# Side chains at the interface of a nanobody and a head-tail joining protein

The target is the head-tail joining protein from Pseudomonas.

Target sequence: MALDFNSLLHGPVARIFGEQGQGAKALPLYTPPGGAAFEVDGVFDSAYVSLELLDGTTSSTLENTFGAALSAFQVKPVQNGMITIPRLGNTYYVRDVQPDGHGWVLLKLIKK

Starting nanobody, numbered sequentially along its chain: EVQLVESGGGLVQAGGSLRLSCVASGINVETSIMAWYRQPPGNERDWVATIPGNIPRYADSVKGRFTVSRDNAKNTLYLQMNSLEPEDTATYYCWDGLSDIWGQGTLVTVSS

A model of the two together, with the target as the first chain:
């Protein structure tokens, strides 16, 4: 039996640390542009990030990300797709898609 | 313009039933992510149910007692609430996840 990196690492990470594993009972949803939504569990994170600007002032921005196994998506996630987090009652647009090259993908999100 | 209008709230005895309606305009209930939330007096808004396609999802506290459904011809989302308990007392809100629009809410009071 060949070991599958996704099923050994990414599947358990999404199940344990994703929305379902964090006590949420509704899975996140991905909506492709022009397509139908489908469930995809993953790790939603929302944190303020401070950046020092070129003029020496500090700017603080809210960074929202959604990380999941790429195999959990029925179609590849793309910019302008949407992620819905029912626990929060929020929907975000995908701003950037950052695969790690090993089957995990990090979606940078913007609140609409 | 997206609008969601809830109705059907009222005063009901414990063990009773109510059906809430959410009439939508400006969106297609059939192809959207529709959900019900509730806000108990003095508390934060809680997720109740989501219907992202044909298979609804429910919070554990309402499973087996509440049923979400839709009538696509009337562009209307329903919440059938059975075996009501005083803990179900709340303002109930309809949410369209794709447009991120909320209704104004309808109050349900369950007396003991």
């Amino acid at each position: 039996m060949a070991l599958d990196f996704n099923s050994l690492l990414h599947g358990p990470v999404a199940r344990i640390f994703g929305e379902q594993g964090q006590g949420a009972k509704a899975l996140p949803l991905y909506t492709p542009p022009g397509g139908a939504a489908f469930e995809v569990d993953g790790v939603f994170d929302s944190a303020y990030v401070s950046l020092e600007l070129l003029d020496g002032t500090t700017s603080s921005t809210l960074e929202n990300t959604f990380g999941a196994a790429l195999s959990a998506f029925q179609v590849k996630p793309v910019q302008n797709g949407m992620i819905t987090i029912p626990r929060l009652g929020n929907t975000y647009y995908v701003r950037d898609v950052q695969p790690d090259g090993h089957g995990w993908v990090l979606l940078k999100l913007i609140k609409k | 313009e997206v609008q969601l209008v809830e109705s059907g709230g009222g005063l009901v005895q414990a063990g009773g039933s109510l059906r809430l309606s959410c009439v939508a305009s400006g969106i297609n209930v059939e192809t959207s992510i529709m959900a019900w939330y509730r806000q108990p007096p003095g508390n934060e808004r809680d997720w109740v149910a989501t219907i992202p396609g044909n298979i609804p999802r429910y919070a554990d506290s309402v499973k087996g007692r509440f049923t979400v459904s839709r009538d696509n011809a009337k562009n209307t989302l329903y919440l059938q609430m059975n075996s009501l308990e005083p803990e179900d007392t709340a303002t109930y809100y309809c949410w369209d996840g794709l447009s991120d629009i909320w209704g104004q809410g309808t109050l349900v009071t369950v007396s003991s």

All structures and changes in binding described here are computed predictions, and none has been checked by measurement.

## The CDR2 salt bridge and the CDR3 backbone

Trial 1 makes two swaps in the binder, R57I/G97H. R57, in CDR2, forms a salt bridge with target E39, while G97, in CDR3, hydrogen-bonds through its backbone to target T91. Predicted affinity falls sharply, so the starting design remains the template, the best design so far. The variant has no reliable bound structure, and either swap could be responsible.

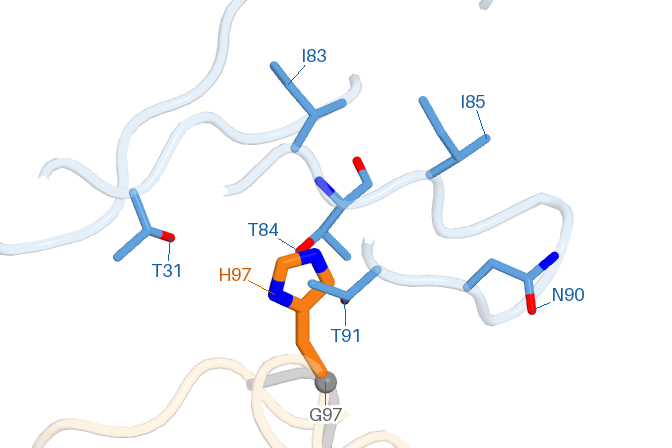
G97H overlaid on the template's pose near target T84, N90 and T91, with the old side chain gray, the new one orange and target residues blue. Only one of the repeated predictions is pictured each time, with dashes for its possible hydrogen bonds; the text counts only contacts that most of the models share.

Trial 2 makes G97H alone, replacing the glycine that bonds to target T91. Predicted binding is again far weaker, with no dependable placement on the target. The histidine is therefore enough to cause a large loss, perhaps because its ring does not fit.

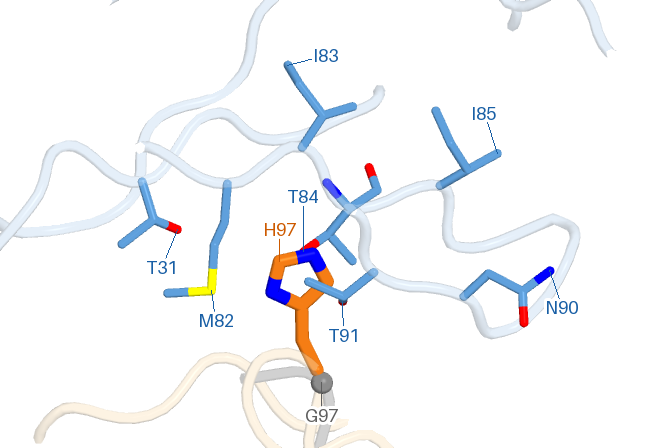
G97H on the template's pose, among target M82, T84, N90 and T91.

Trial 3 puts a branched hydrocarbon at the same backbone contact with G97I. The swap is computed to be strongly unfavorable, and its contacts cannot be assigned. The difficulty seems to go beyond histidine's polarity.

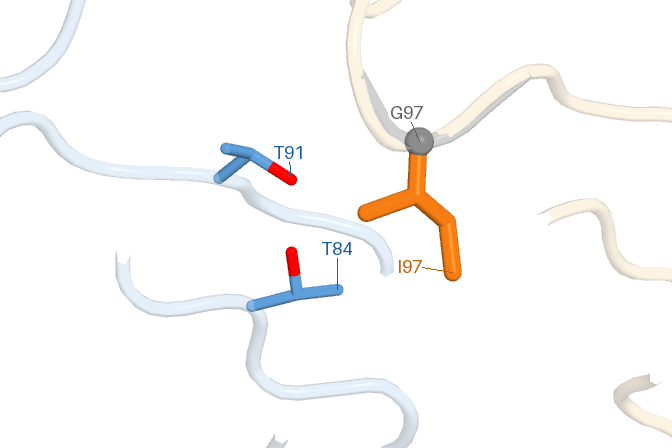
G97I on the template's pose, beside target T84 and T91.

Trial 4 tries G97N, a compact amide in place of the glycine next to target T91. Predicted affinity falls steeply, and the bound arrangement is again uncertain. Since aromatic, aliphatic and polar replacements fare alike, this position probably needs the close approach or backbone freedom that glycine allows.

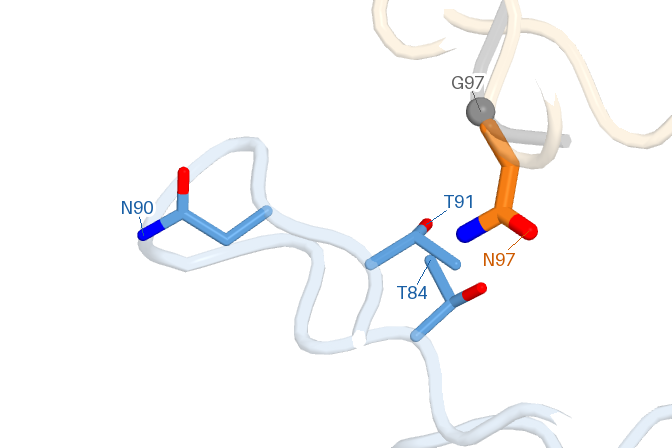
G97N on the template's pose, with target T84, N90 and T91.

## The two ends of CDR3

In trial 5, W95Y replaces a tryptophan that lies against target T84, G89 and N90. Predicted binding is much weaker. No trustworthy complex emerges, but a plausible reason is that tyrosine's single ring covers less of this strand than the broad indole does.

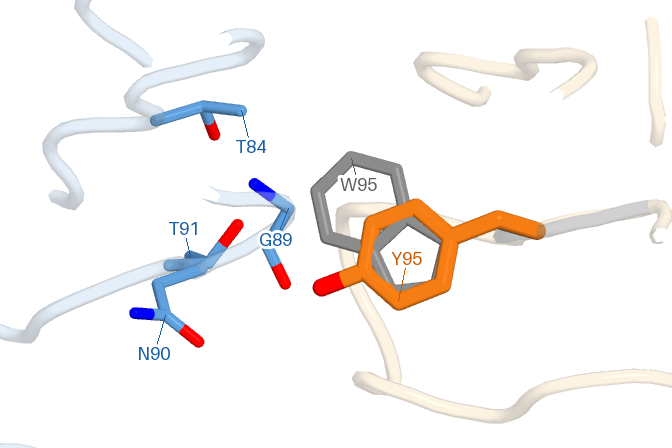
W95Y on the template's pose, facing target T84, G89 and N90.

Trial 6, D100P, removes an aspartate that forms a salt bridge with target K111. Predicted affinity rises, and the variant becomes the template. P100 rests against target K112 instead. An exposed salt bridge often yields little once the cost of shedding water is paid, so nonpolar contact with the lysine may be the better trade.

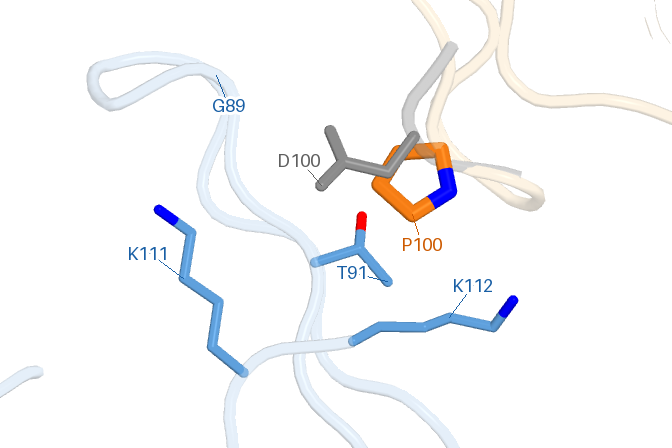
D100P with target T91, K111 and K112.

## Across CDR2 and CDR3

Trial 7 combines R57S/L98F. In the template, R57 pairs with target E39, and the backbone of L98 hydrogen-bonds to target K112. Together the swaps are computed to be highly unfavorable, leaving no credible binding geometry. The lost charge, the bulkier ring or both could be the cause.

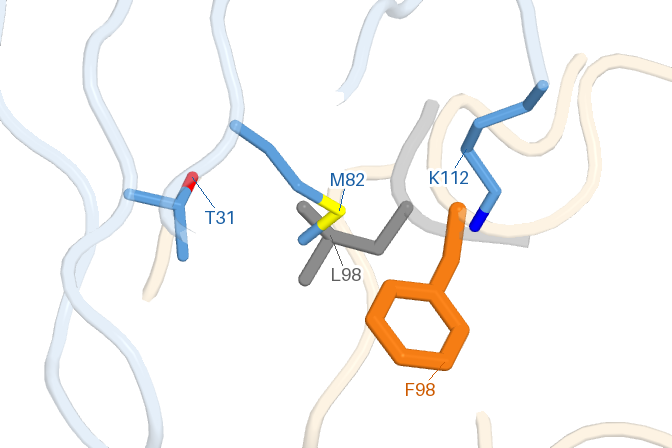
L98F near target T31, M82 and K112.

Trial 8 returns to the tryptophan covering target T84, G89 and N90, with W95R. Predicted affinity falls a long way, and the new contacts are unresolved. Arginine, like tyrosine, has a flat group, which suggests that flatness cannot substitute for the indole's size and shape.

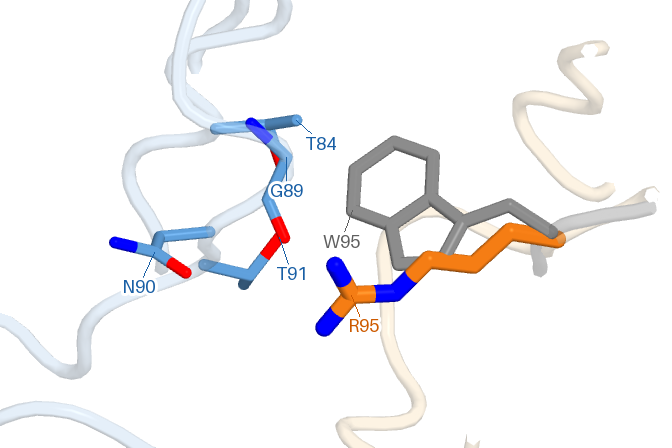
W95R on the template's pose, facing target T84, G89 and N90.

Trial 9 makes P56I at a CDR2 proline with no lasting target contact. Predicted binding is about the same, and the template keeps P56. The isoleucine finds no steady partner either, which probably explains the indifference.

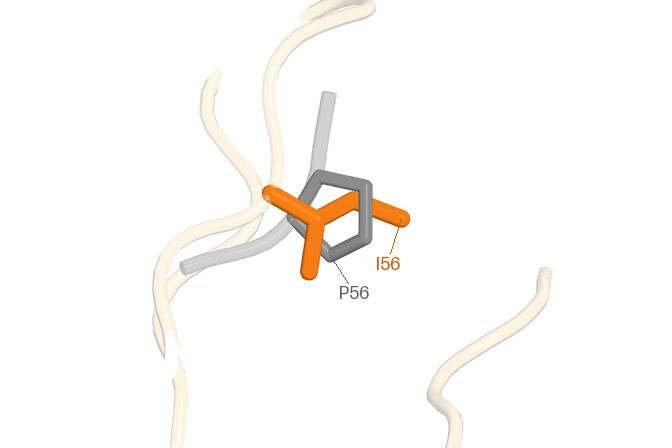
P56I, with no target residue close enough to draw.

Trial 10 changes two CDR3 neighbors, S99Q/P100V. Both meet target K112, S99 through a backbone hydrogen bond and P100 through packing. Predicted binding is stronger, and both swaps enter the template. V100 still lies against target K112, whereas Q99 only grazes it, and a salt bridge between binder D60 and target K25 is lost. These contacts do not explain the gain, and neither swap can be credited alone.

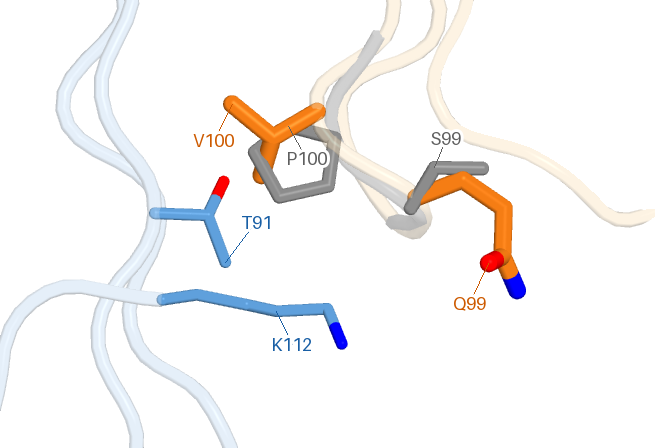
S99Q/P100V beside target T91 and K112.

Trial 11 repeats P56I on this new template, where the proline still has no steady partner. Predicted affinity is essentially unchanged, and the swap is left behind. I56 again makes no lasting contact, so the altered CDR3 seems to have little bearing on this position.

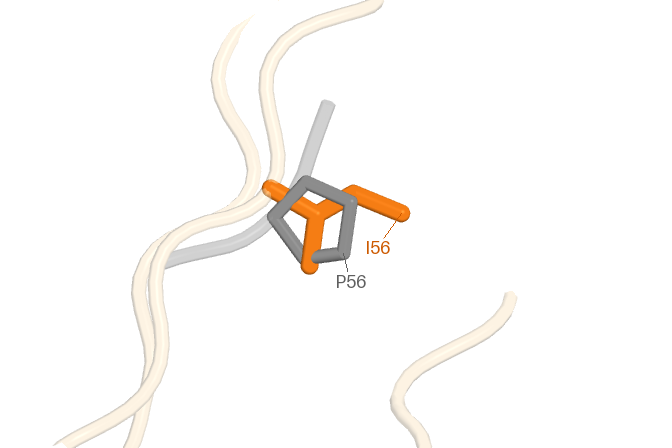
P56I in the updated template, with no target residue in drawing range.

Trial 12, R57K, exchanges one positive side chain for another at the salt bridge with target E39. The swap is computed to be very unfavorable. K57 still pairs with target E39, so the contacts alone do not account for the loss. Arginine's planar guanidinium can engage both oxygens of a carboxylate, and that geometry may matter beyond the charge.

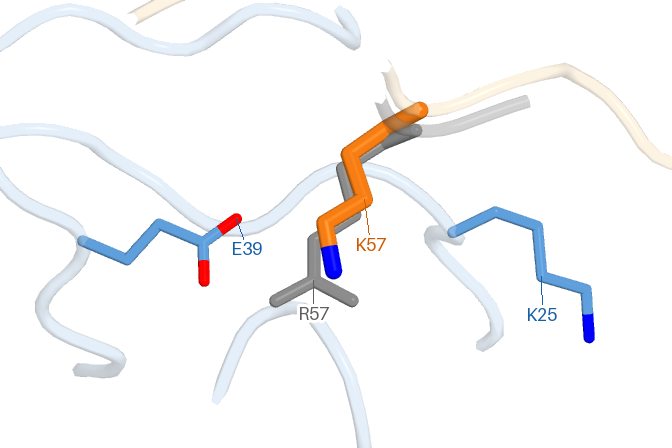
R57K with target K25 and E39.

Trial 13 makes V100T, replacing a methyl with a hydroxyl on the valine that leans on target K112. Predicted binding holds about level, and V100 stays. Threonine keeps the same contact, suggesting that an uncharged side chain of this shape serves whether or not it is somewhat polar.

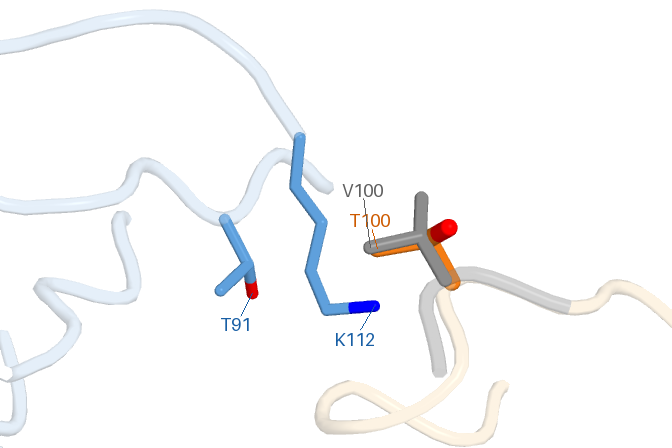
V100T beside target T91 and K112.

Trial 14, Y58T, removes a CDR2 aromatic residue that only brushes target K25. Predicted affinity hardly moves, and the template retains Y58. T58 touches the same lysine just as lightly, so the ring probably contributes little to the interface.

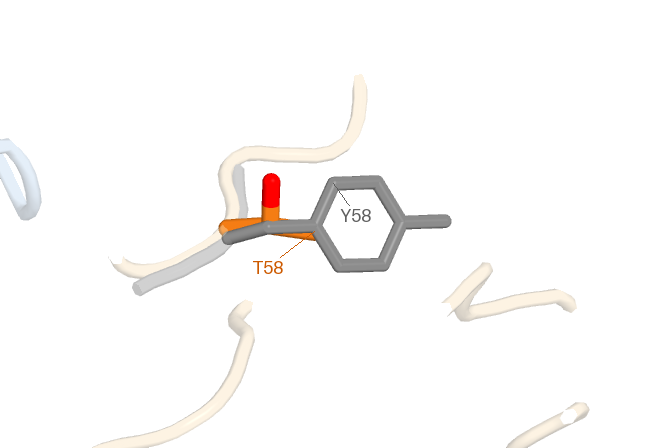
Y58T, with no target residue close enough to draw.

## The patch around target L29

Trial 15 makes I33L in CDR1, where the isoleucine nestles against target L29, A37 and T84. Predicted binding is weaker, so I33 stays. Leucine keeps the contacts with target L29 and T84 but loses target A37. The two side chains are isomers, so the position of the branch likely decides how well this patch is filled.

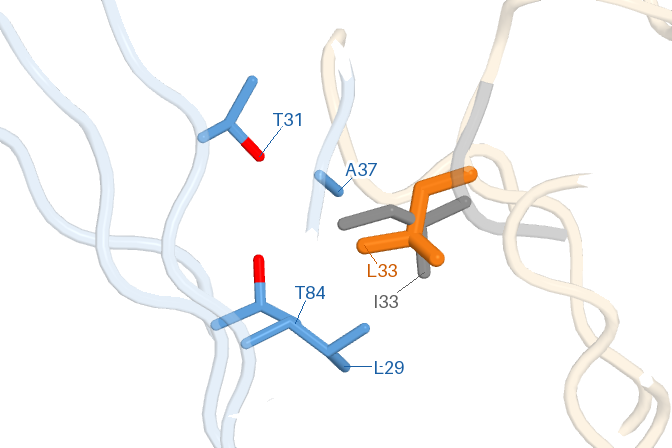
I33L among target L29, T31, A37 and T84.

Trial 16, P52A, shortens a CDR2 residue that sits against target L29. Predicted affinity rises, and the swap is carried forward. A52 makes only glancing contact with that leucine, so added packing does not explain the result. Removing the proline ring may let the loop settle more comfortably.

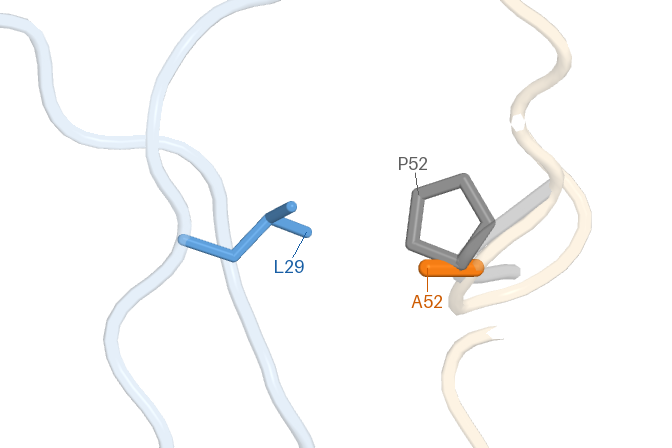
P52A next to target L29.

## The whole interface

The best design carries P52A/S99Q/D100V relative to the start, and its predicted binding is far stronger, with a confidently modelled interface.

Final sequence: EVQLVESGGGLVQAGGSLRLSCVASGINVETSIMAWYRQPPGNERDWVATIAGNIPRYADSVKGRFTVSRDNAKNTLYLQMNSLEPEDTATYYCWDGLQVIWGQGTLVTVSS

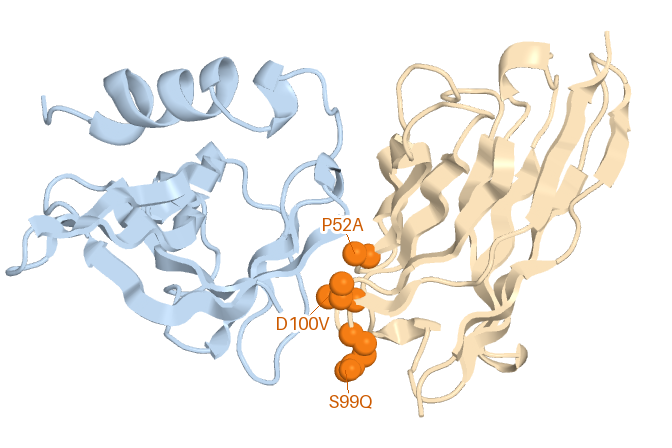
The final complex, with the target pale blue, the binder pale orange and the side chains that differ from the start as orange spheres.

The predictions favor a binder that holds CDR3 close to the target strand running from G89 to T91. Binder W95 supplies a broad aromatic face over target T84, G89 and N90, and binder G97 bonds through its backbone to target T91. Binder I33 fits target L29, A37 and T84 better than leucine does, and at binder position 57, arginine is strongly preferred to lysine opposite target E39.

The modelled framework adds contacts that no swap tests directly. Binder Y37 hydrogen-bonds to the backbone of target P86, binder W47 lies on target K25 and A26, and binder D60 again pairs with target K25 in the final complex. In CDR3, L98 touches target T31 but is never changed alone.

At binder position 100, the predictions favor a compact, uncharged side chain against target K112, with valine and threonine about equal. They prefer alanine to proline at binder position 52, while Q99 is supported only together with V100. Binder positions 56 and 58 are indifferent to the swaps tried. The changes they argue against are adding a side chain at G97, replacing the indole of W95, shifting the branch of I33 and treating lysine as a stand-in for R57.